The target is a DUF4440 domain-containing protein. The site is a patch of beta strands and adjoining loops that includes its C-terminus.

Target sequence: MSARDESGRTIDQAEEAIQAAMRASDLAELDLLIADDLAFSGPDGAVVGKAADLEAHRTGATRFERIEETLRRTTETPEGGTTETTAVATVWNEGRWVDVSLRWVRDWRIIDGRWQVASGSVTILG

Starting antibody Fv: VH: EVQLVQSGAEVKKPGASVKVSCKASGYTITHHATHWVRQAPGQGLEWIGGIIPVLGRTIYRRKFQGRVTMTADTSTSTVYMELSSLRSEDTAVYYCARLYDEYFDYWGQGTLVTVSS VL: DVQVTQSPSSLSASVGDRVTITCRSSQSPQNKKYENNLSWYLHKPGKAPQLLIYEASNRFSGVPDRFSGSGSGTDFTLTISSLQPEDFATYYCMQFDRGRATFGQGTKVEIK

Backbone model:
């Protein structure tokens, strides 16, 4: 039995929504799903905030042609919850598409009645 | 079946450079970061840095910044580490290692680099 | 900068003994990710290091179940429940943090 935000979404439904928004580079939906104070860690250890993340989607510097989830683990907490996913992805990076397996960890909270990602990370599995 | 095979031992004089190769098989090197770790005689393991081909980036331990360069050649499935301005304290066995997630799952056999007059 | 300290630096043991090695990170975790980014390696002279434990407590493929890891935050433990002849080696913990690896000093496990 999972907590729901005001739109009726569970944390797992929010996770699916952000993956769909990432595949579509849907800036409006990403803006709703990402907390203003986002701290997201990339595979090189760089930490990016919400504005930088949205800008990368806006310019096409970050694009996902494919995100095919292979595993998900969801943990709910009093403050919200955590999703851990692995996926086979096709990622645009500096002029080429790269097929790679990735692991995302997202820390979710309900903010202003919506599930929003407040922190997270991505690592490379191959 | 994942395998990392490194180039052979090298003897260098102080001030020279060394370039160690790490040839990968059983996986695509552009899909993983490759890191380098060394062990000097009587010492523990010391991380040097890594190359992340999917991001086109390298990360070096501060003490090696300016002396180390890591590159990848996808046509030969080989990663290289070059260390310049060698000193006697750079004498060590140098290992390449594949990063999976946040740990090193497969390692090369090691390359002894000896720096002596 | 993260510092990682292992204890003890060496120990002598007999086949069949229970061996415990500890690893302490100088940095308190600021987010959940850092709590589980510690791994353990076995290293013998003339051989490549070998991964034993990842994410603090998960055994890597092919690692015997006598090896176990535990801990979170800044304190971690590797336990060998019944030492075997092939287990005499030097053991390292490693914390991976923001793209960088830090190894402990190593613990040499010697035959008594």
């Amino acid at each position: 039995m999972s907590a729901r935000d005001e739109s009726g979404r569970t944390i797992d439904q929010a996770e699916e929504a952000i993956q769909a928004a990432m595949r579509a580079s849907d800036l409006a939906e990403l803006d709703l799903l990402i907390a203003d104070d986002l701290a997201f860690s990339g595979p090189d250890g760089a930490v990016v905030g919400k504005a930088a993340d949205l800008e990368a989607h806006r310019t096409g510097a970050t694009r996902f042609e494919r995100i095919e989830e292979t595993l998900r683990r969801t943990t709910e907490t009093p403050e919200g919850g955590t999703t851990e996913t692995t996926a086979v992805a096709t990622v645009w990076n500096e002029g080429r598409w790269v097929d790679v397996s990735l692991r995302w960890v997202r820390d979710w909270r309900i903010i202003d009645g919506r599930w929003q990602v407040a922190s997270g990370s991505v690592t490379i599995l191959g | 079946e994942v395998q990392l095979v490194q180039s052979g031992a090298e003897v260098k004089k102080p001030g020279a450079s060394v370039k160690v190769s790490c040839k990968a098989s059983g996986y695509t090197i552009t899909h993983h970061a490759t890191h380098w770790v060394r062990q000097a005689p009587g010492q523990g393991l010391e991380w040097i840095g890594g190359i992340i081909p999917v991001l086109g980036r390298t990360i070096y331990r501060r003490k090696f910044q300016g002396r180390v360069t890591m590159t990848a050649d996808t046509s030969t499935s080989t990663v290289y580490m070059e260390l310049s301005s060698l000193r006697s304290e750079d004498t060590a066995v140098y290992y390449c290692a594949r990063l999976y997630d946040e740990y090193f799952d497969y390692w090369g056999q090691g390359t002894l680099v000896t720096v002596s007059s | 900068d993260v510092q990682v300290t292992q204890s003890p630096s060496s120990l002598s043991a007999s086949v069949g003994d229970r061996v415990t090695i500890t690893c302490r990170s100088s940095q308190s975790p600021q987010n959940k990710k850092y709590e589980n980014n510690l791994s353990w390696y076995l290293h013998k002279p003339g051989k490549a290091p070998q991964l034993l434990i990842y994410e603090a407590s998960n055994r890597f493929s092919g690692v015997p179940d006598r090896f176990s890891g535990s801990g979170s935050g800044t304190d971690f433990t590797l336990t060998i429940s019944s030492l075997q002849p092939e287990d005499f080696a030097t053991y390292y913990c490693m914390q991976f943090d923001r793209g960088r690896a830090t190894f402990g000093q190593g613990t040499k496990v010697e035959i008594k």

Numbering runs sequentially along each chain, not by an antibody scheme. Binder residues are marked heavy or light; all others belong to the target. Every structure and outcome here comes from computational prediction, not from an assay.

At the start, heavy Asp101 in CDR-H3 forms a salt bridge with target Arg103, a hydrogen bond with Thr123 and a backbone hydrogen bond with Ile124. CDR-H2 meets Pro43, Asp44, Asn93 and Val98, while CDR-H1 rests against Gly126.

## Design 1

Due to heavy G56N + heavy R57K + light K33H, the predicted interaction is reinforced. Heavy Asn56 hydrogen-bonds to target Glu94, where glycine had no stable contact, and heavy Lys57 keeps the salt bridge to Asp44. Light His33 lies against Val105 and Asp107, replacing a lysine close to the positive Arg103. Both the new bond and the relief of repulsion may help. This becomes the current lead.

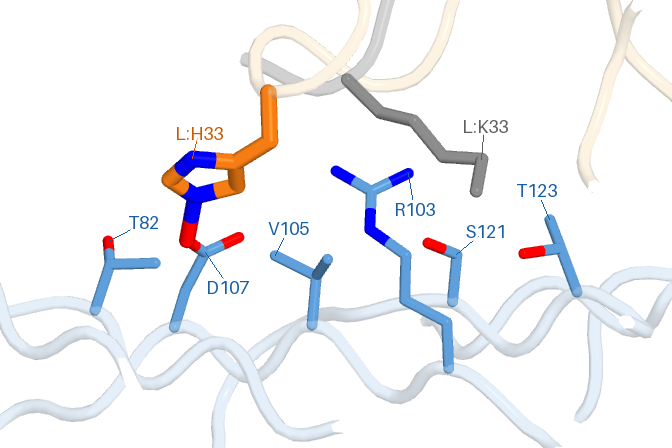
Light K33H, with the old side chain gray, the new one orange, and target residues including Arg103, Val105 and Asp107 blue. In every panel, a dashed line is a polar contact in that particular model; the text goes by what most predictions agree on, which may be fewer bonds.

## Design 2

With heavy H31S + heavy L55F + heavy L99Q introduced, the predicted affinity rises. Heavy Phe55 keeps leucine's contact with target Pro43 and trades Asp44 for Leu102, a more natural partner for an aromatic ring. Heavy Ser31 gives up histidine's hydrogen bonds to the backbone of Asp99 and Gly126, and heavy Gln99 only grazes Ile124. Heavy Lys57 loses its salt bridge, but CDR-H2 gains hydrogen bonds to Asn93. Better nonpolar packing is a plausible cause, though not isolated. All three edits carry forward.

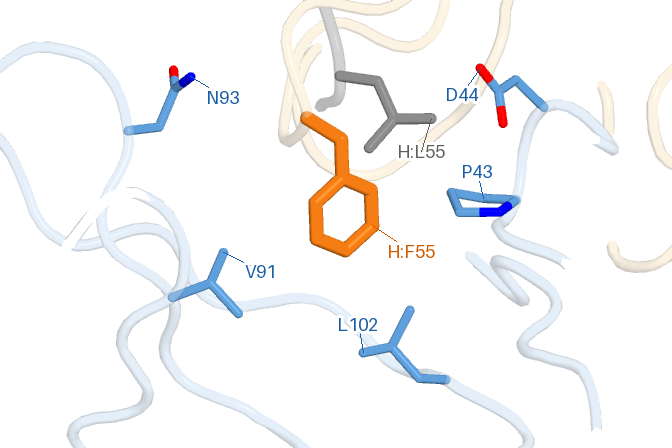
Heavy L55F with target Pro43, Asp44, Val91, Asn93 and Leu102.

## Design 3

Predicted binding under heavy T30D is improved. Threonine at this CDR-H1 position only brushes target Arg96 and Val98; aspartate forms a salt bridge with the first and packs against the second. The gain belongs to this edit, probably through those closer contacts, and it joins the current lead.

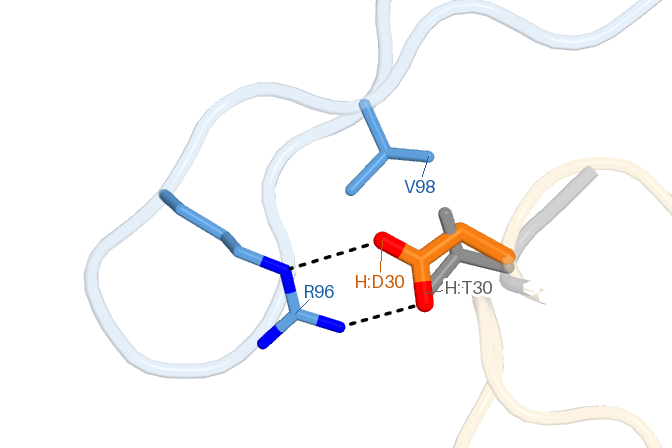
Heavy T30D with target Arg96 and Val98.

## Design 4

After heavy D30L + heavy E102N + light Y34G, the modelled interaction is essentially undisturbed. Heavy Leu30 keeps target Val98 but drops the Arg96 salt bridge, heavy Asn102 loses glutamate's hydrogen bond to Thr123, and light Gly34 leaves Val105. New salt bridges, from light Lys32 to Asp107 and light Glu35 to Arg73, may compensate. The current lead stays.

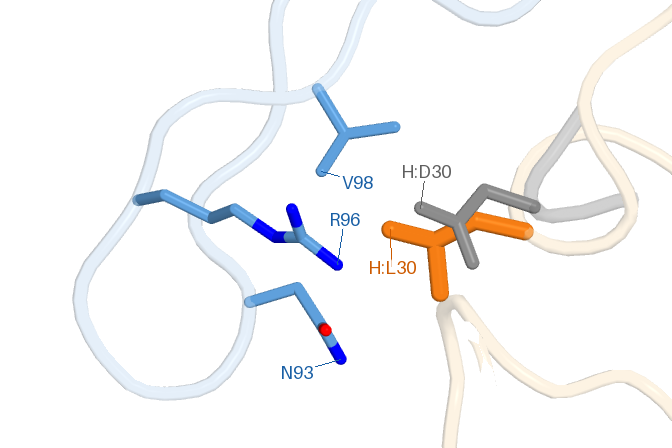
Heavy D30L with target Asn93, Arg96 and Val98.

## Design 5

With heavy D30L + heavy E102L introduced, the computed affinity rises. Heavy Leu30 again sits on target Val98 without the salt bridge, and heavy Leu102 gives up the Thr123 hydrogen bond, scarcely reaching the target. Elsewhere, heavy Ser31 gains contact with Val100 and light Tyr34 with Thr123. That packing may outweigh the lost polar bonds, although the contacts do not fully explain the gain. Both leucines enter the current lead.

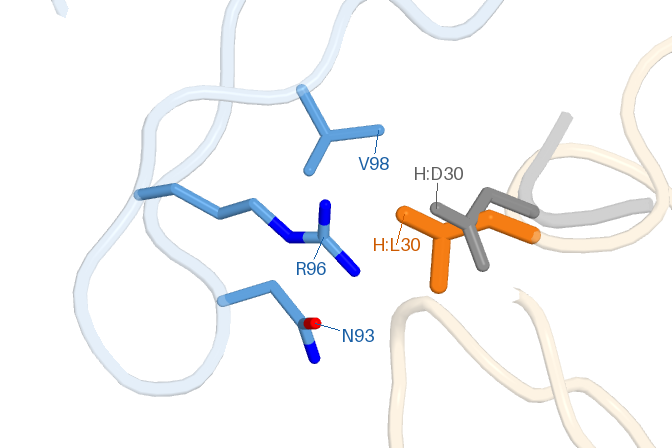
Heavy D30L beside target Asn93, Arg96 and Val98.

## Design 6

Predicted binding under heavy K57R is preserved. Lysine already packs against target Asp44, and arginine adds a salt bridge to it. The charge pair may barely repay the cost of displacing water. The edit is not kept.

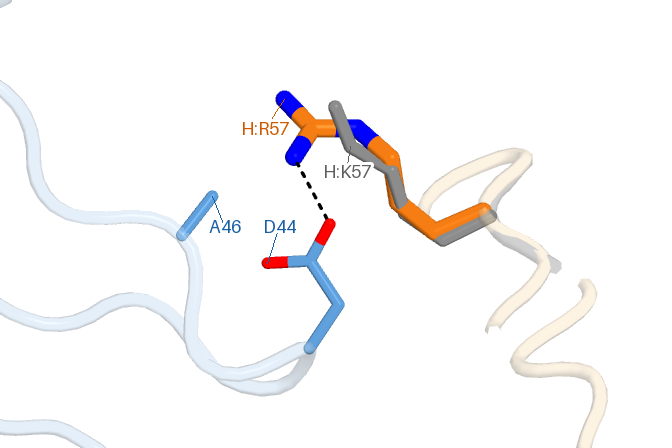
Heavy K57R with target Asp44 and Ala46.

## Design 7

Due to heavy K57A + heavy L102K + light G99M, the predicted interaction is undermined. Heavy Ala57 nearly loses target Asp44, which light Met99 in CDR-L3 now contacts. Heavy Lys102 puts a positive charge near Arg103, and light Tyr34 loses its packing against Arg103 and Thr123. Repulsion and lost packing are both reasonable suspects. The current lead stands.

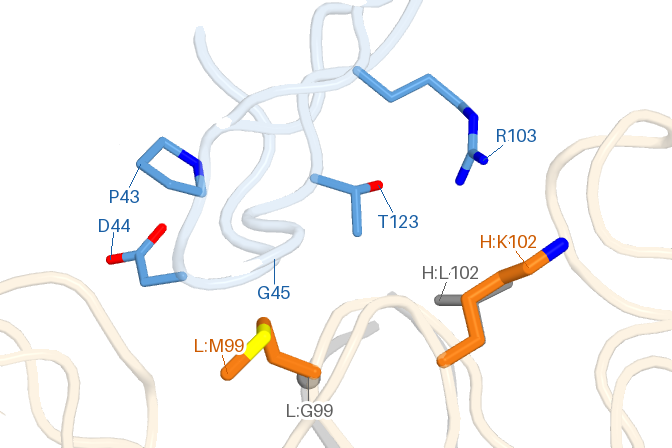
Light G99M + heavy L102K with target Pro43, Asp44, Gly45, Arg103 and Thr123.

## Design 8

With heavy S31R + heavy Q99L + light R98Q introduced, the expected affinity holds steady. Heavy Arg31 exchanges serine's contact with target Val100 for hydrogen bonds to the backbone of Asp99 and Gly126, like those of the starting histidine. The other two positions have little contact before or after. Light Tyr34 loses some packing, perhaps offsetting the new bonds. Nothing carries forward.

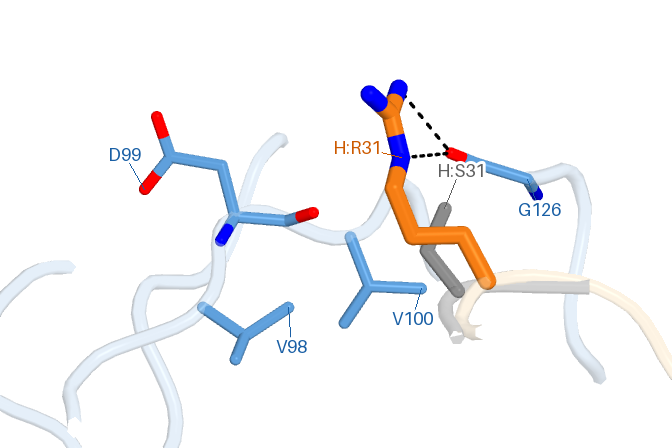
Heavy S31R with target Val98, Asp99, Val100 and Gly126.

## Design 9

Predicted binding under heavy V54L + heavy D101N is severely impaired. Heavy Leu54 keeps valine's contacts and adds packing against target Asn93 and Val100. Neutral heavy Asn101 loses the Arg103 salt bridge and the Thr123 hydrogen bond, and its backbone pairs with Leu125 instead of Ile124. Heavy Tyr100 also comes off Leu125. Loss of the aspartate's network is the likelier cause, though crowding by the larger leucine cannot be excluded. Both edits are dropped.

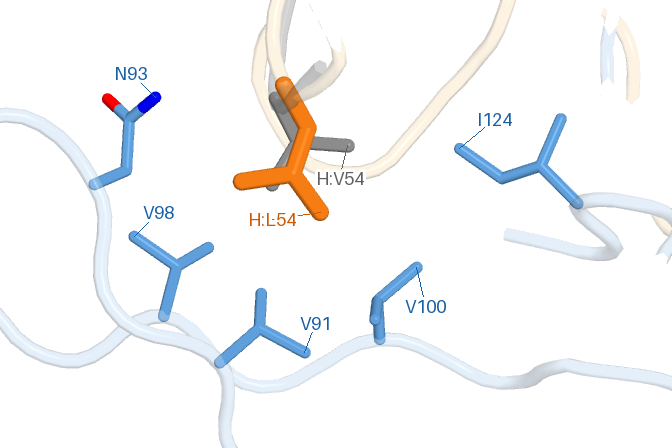
Heavy V54L with target Val91, Asn93, Val98, Val100 and Ile124.

## Design 10

Due to heavy D101L + heavy L102E + light R98Q, the modelled interaction is undermined. Heavy Leu101 stays against target Leu125 but loses aspartate's bonds to Arg103, Thr123 and Ile124. Heavy Glu102 takes over the Arg103 salt bridge, while light Gln98 remains peripheral. Moving the negative charge one residue along apparently does not replace the original network. The current lead is unchanged.

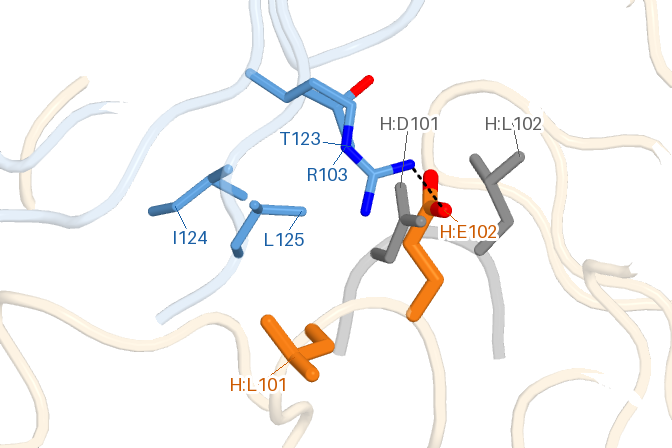
Heavy D101L + heavy L102E with target Arg103, Thr123, Ile124 and Leu125.

## Design 11

With heavy S31F introduced, the predicted affinity falls sharply. Serine packs only against target Val100, whereas phenylalanine also reaches Val98 and Ile124. However, the binder shifts: heavy Leu30 leaves Val98, heavy Ile52 leaves Pro43, and heavy Val54 loses its backbone bond to Asn93. New salt bridges elsewhere do not rescue it. Since flexible arginine is tolerated here in design 8, rigid nonpolar bulk seems a likelier problem than size alone. Serine stays.

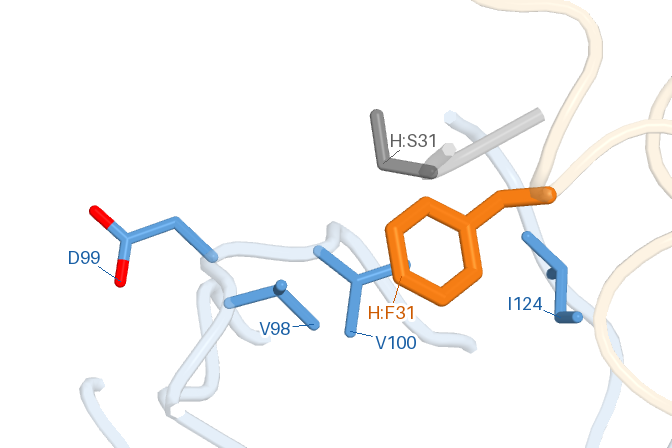
Heavy S31F with target Val98, Asp99, Val100 and Ile124.

## Design 12

Computed binding under heavy H32N + heavy Y100T + light N31T is preserved. Heavy Asn32 rests against target Gly126 as histidine does, heavy Thr100 gives up most of tyrosine's contact with Leu125, and light Thr31 loses a faint contact with Ser121. New hydrogen bonds from CDR-H3 to the backbone of Ile124 and Leu125 may make up the difference. The current lead remains.

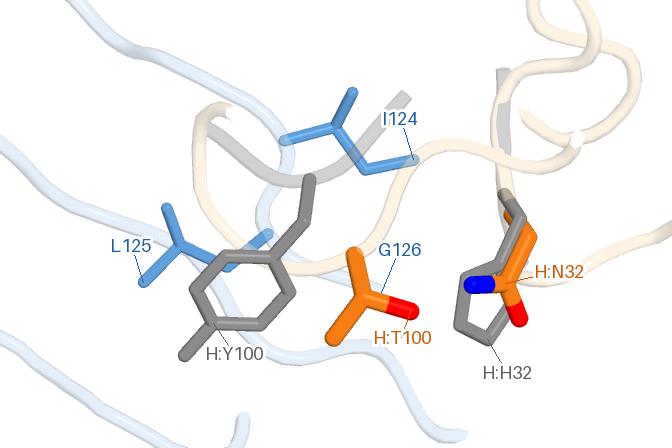
Heavy H32N + heavy Y100T with target Ile124, Leu125 and Gly126.

## Design 13

After light Y34R, the predicted interaction is about as strong as before. Tyrosine lies across target Arg103, Val105 and Thr123 and hydrogen-bonds to Ser121. Arginine loses these contacts and brings a like charge near Arg103, while light His33 gains a hydrogen bond to Thr82. The contacts do not readily explain why this costs so little. The edit is not adopted.

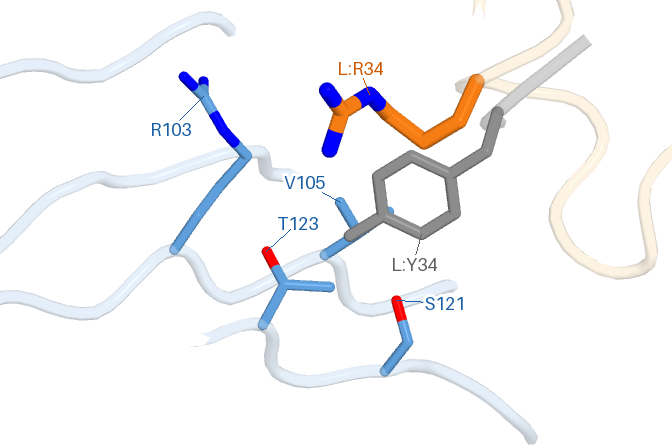
Light Y34R with target Arg103, Val105, Ser121 and Thr123.

## Design 14

With heavy S31I + heavy Y100W + light H33K introduced, the expected affinity falls steeply. In the current lead, these positions contact target Val100, Leu125, and Thr82 with Val105, respectively. The edited binder cannot be placed reliably, so its new contacts are unknown. Nonpolar bulk at heavy 31 and a lysine returning near Arg103 are possible causes, as is the larger tryptophan. None is kept.

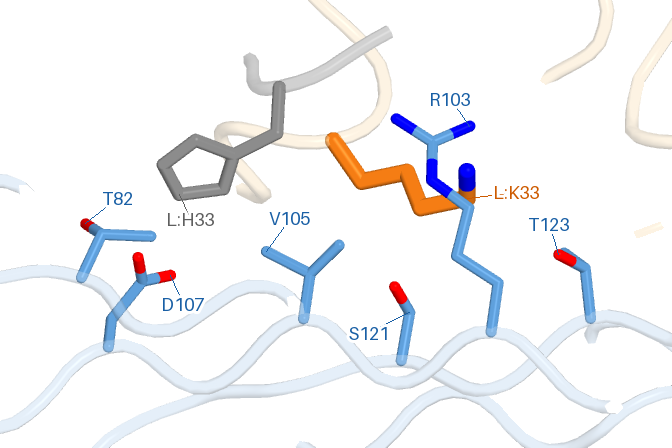
Light H33K with target residues including Thr82, Arg103, Val105 and Asp107.

## Design 15

Predicted binding under heavy K57Y + heavy L102E + light Y34W is impaired. Heavy Tyr57 keeps target Asp44 and adds Pro43, and heavy Glu102 restores a hydrogen bond to Thr123. Light Trp34 touches Val105 and Ser121 but lacks tyrosine's hydrogen bond and its packing against Arg103 and Thr123. Design 13 tolerates similar losses, so the cost may lie in partly burying the glutamate or in the change at heavy 57. The current lead holds.

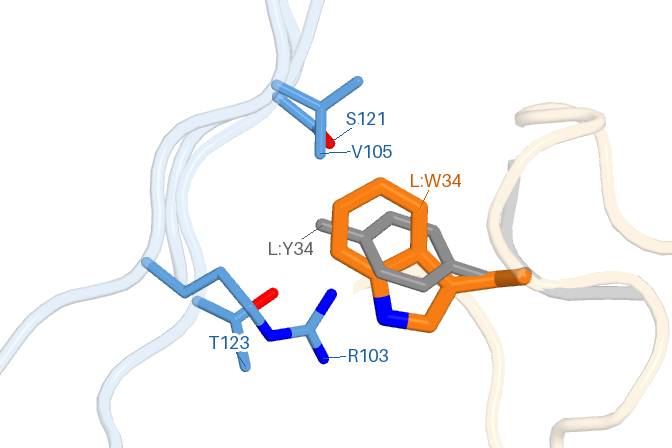
Light Y34W with target Arg103, Val105, Ser121 and Thr123.

## What the predictions favor

Design 5 is the best overall, with a confidently modelled interface and predicted binding far better than at the start. It carries heavy T30L + H31S + L55F + G56N + R57K + L99Q + E102L, together with light K33H.

Final sequence: VH: EVQLVQSGAEVKKPGASVKVSCKASGYTILSHATHWVRQAPGQGLEWIGGIIPVFNKTIYRRKFQGRVTMTADTSTSTVYMELSSLRSEDTAVYYCARQYDLYFDYWGQGTLVTVSS VL: DVQVTQSPSSLSASVGDRVTITCRSSQSPQNKHYENNLSWYLHKPGKAPQLLIYEASNRFSGVPDRFSGSGSGTDFTLTISSLQPEDFATYYCMQFDRGRATFGQGTKVEIK

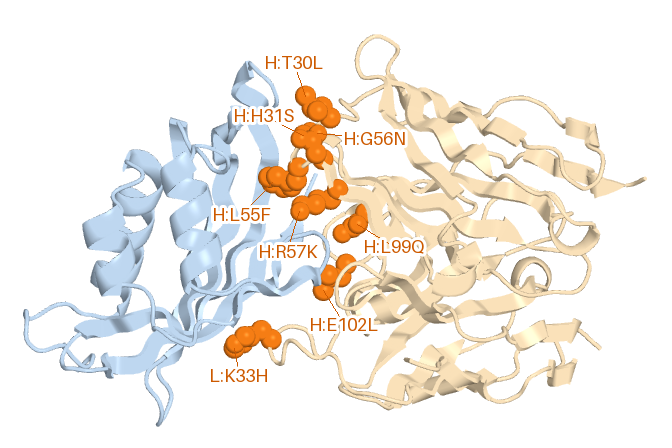
The final complex, with the target pale blue, the binder pale orange, and side chains that differ from the start as orange spheres.

The predictions favor an interface carried mainly by the heavy chain. Aspartate at heavy 101 ties together target Arg103, Thr123 and the Ile124 backbone, and both designs that replace it fare worse, though each has other edits. In CDR-H2, the favored combination sets aromatic heavy Phe55 against Pro43, Val91 and Leu102, compact heavy Val54 against Val98 with its backbone bonded to Asn93, and polar heavy Asn56 against Glu94.

Around this core, they favor a small serine at heavy 31 and leucines at heavy 30 and 102 as a pair. Light His33 and light Tyr34 cover Val105, although the tyrosine is replaceable. Heavy 57 accepts lysine or arginine beside Asp44, and heavy 32 and 100 appear to tolerate smaller polar residues.

The predictions argue against removing heavy Asp101, placing nonpolar bulk at heavy 31 and, less certainly, putting lysine near Arg103 at heavy 102 or light 33. An extra salt bridge or more packing does not by itself improve predicted binding, especially when the binder must shift to make it.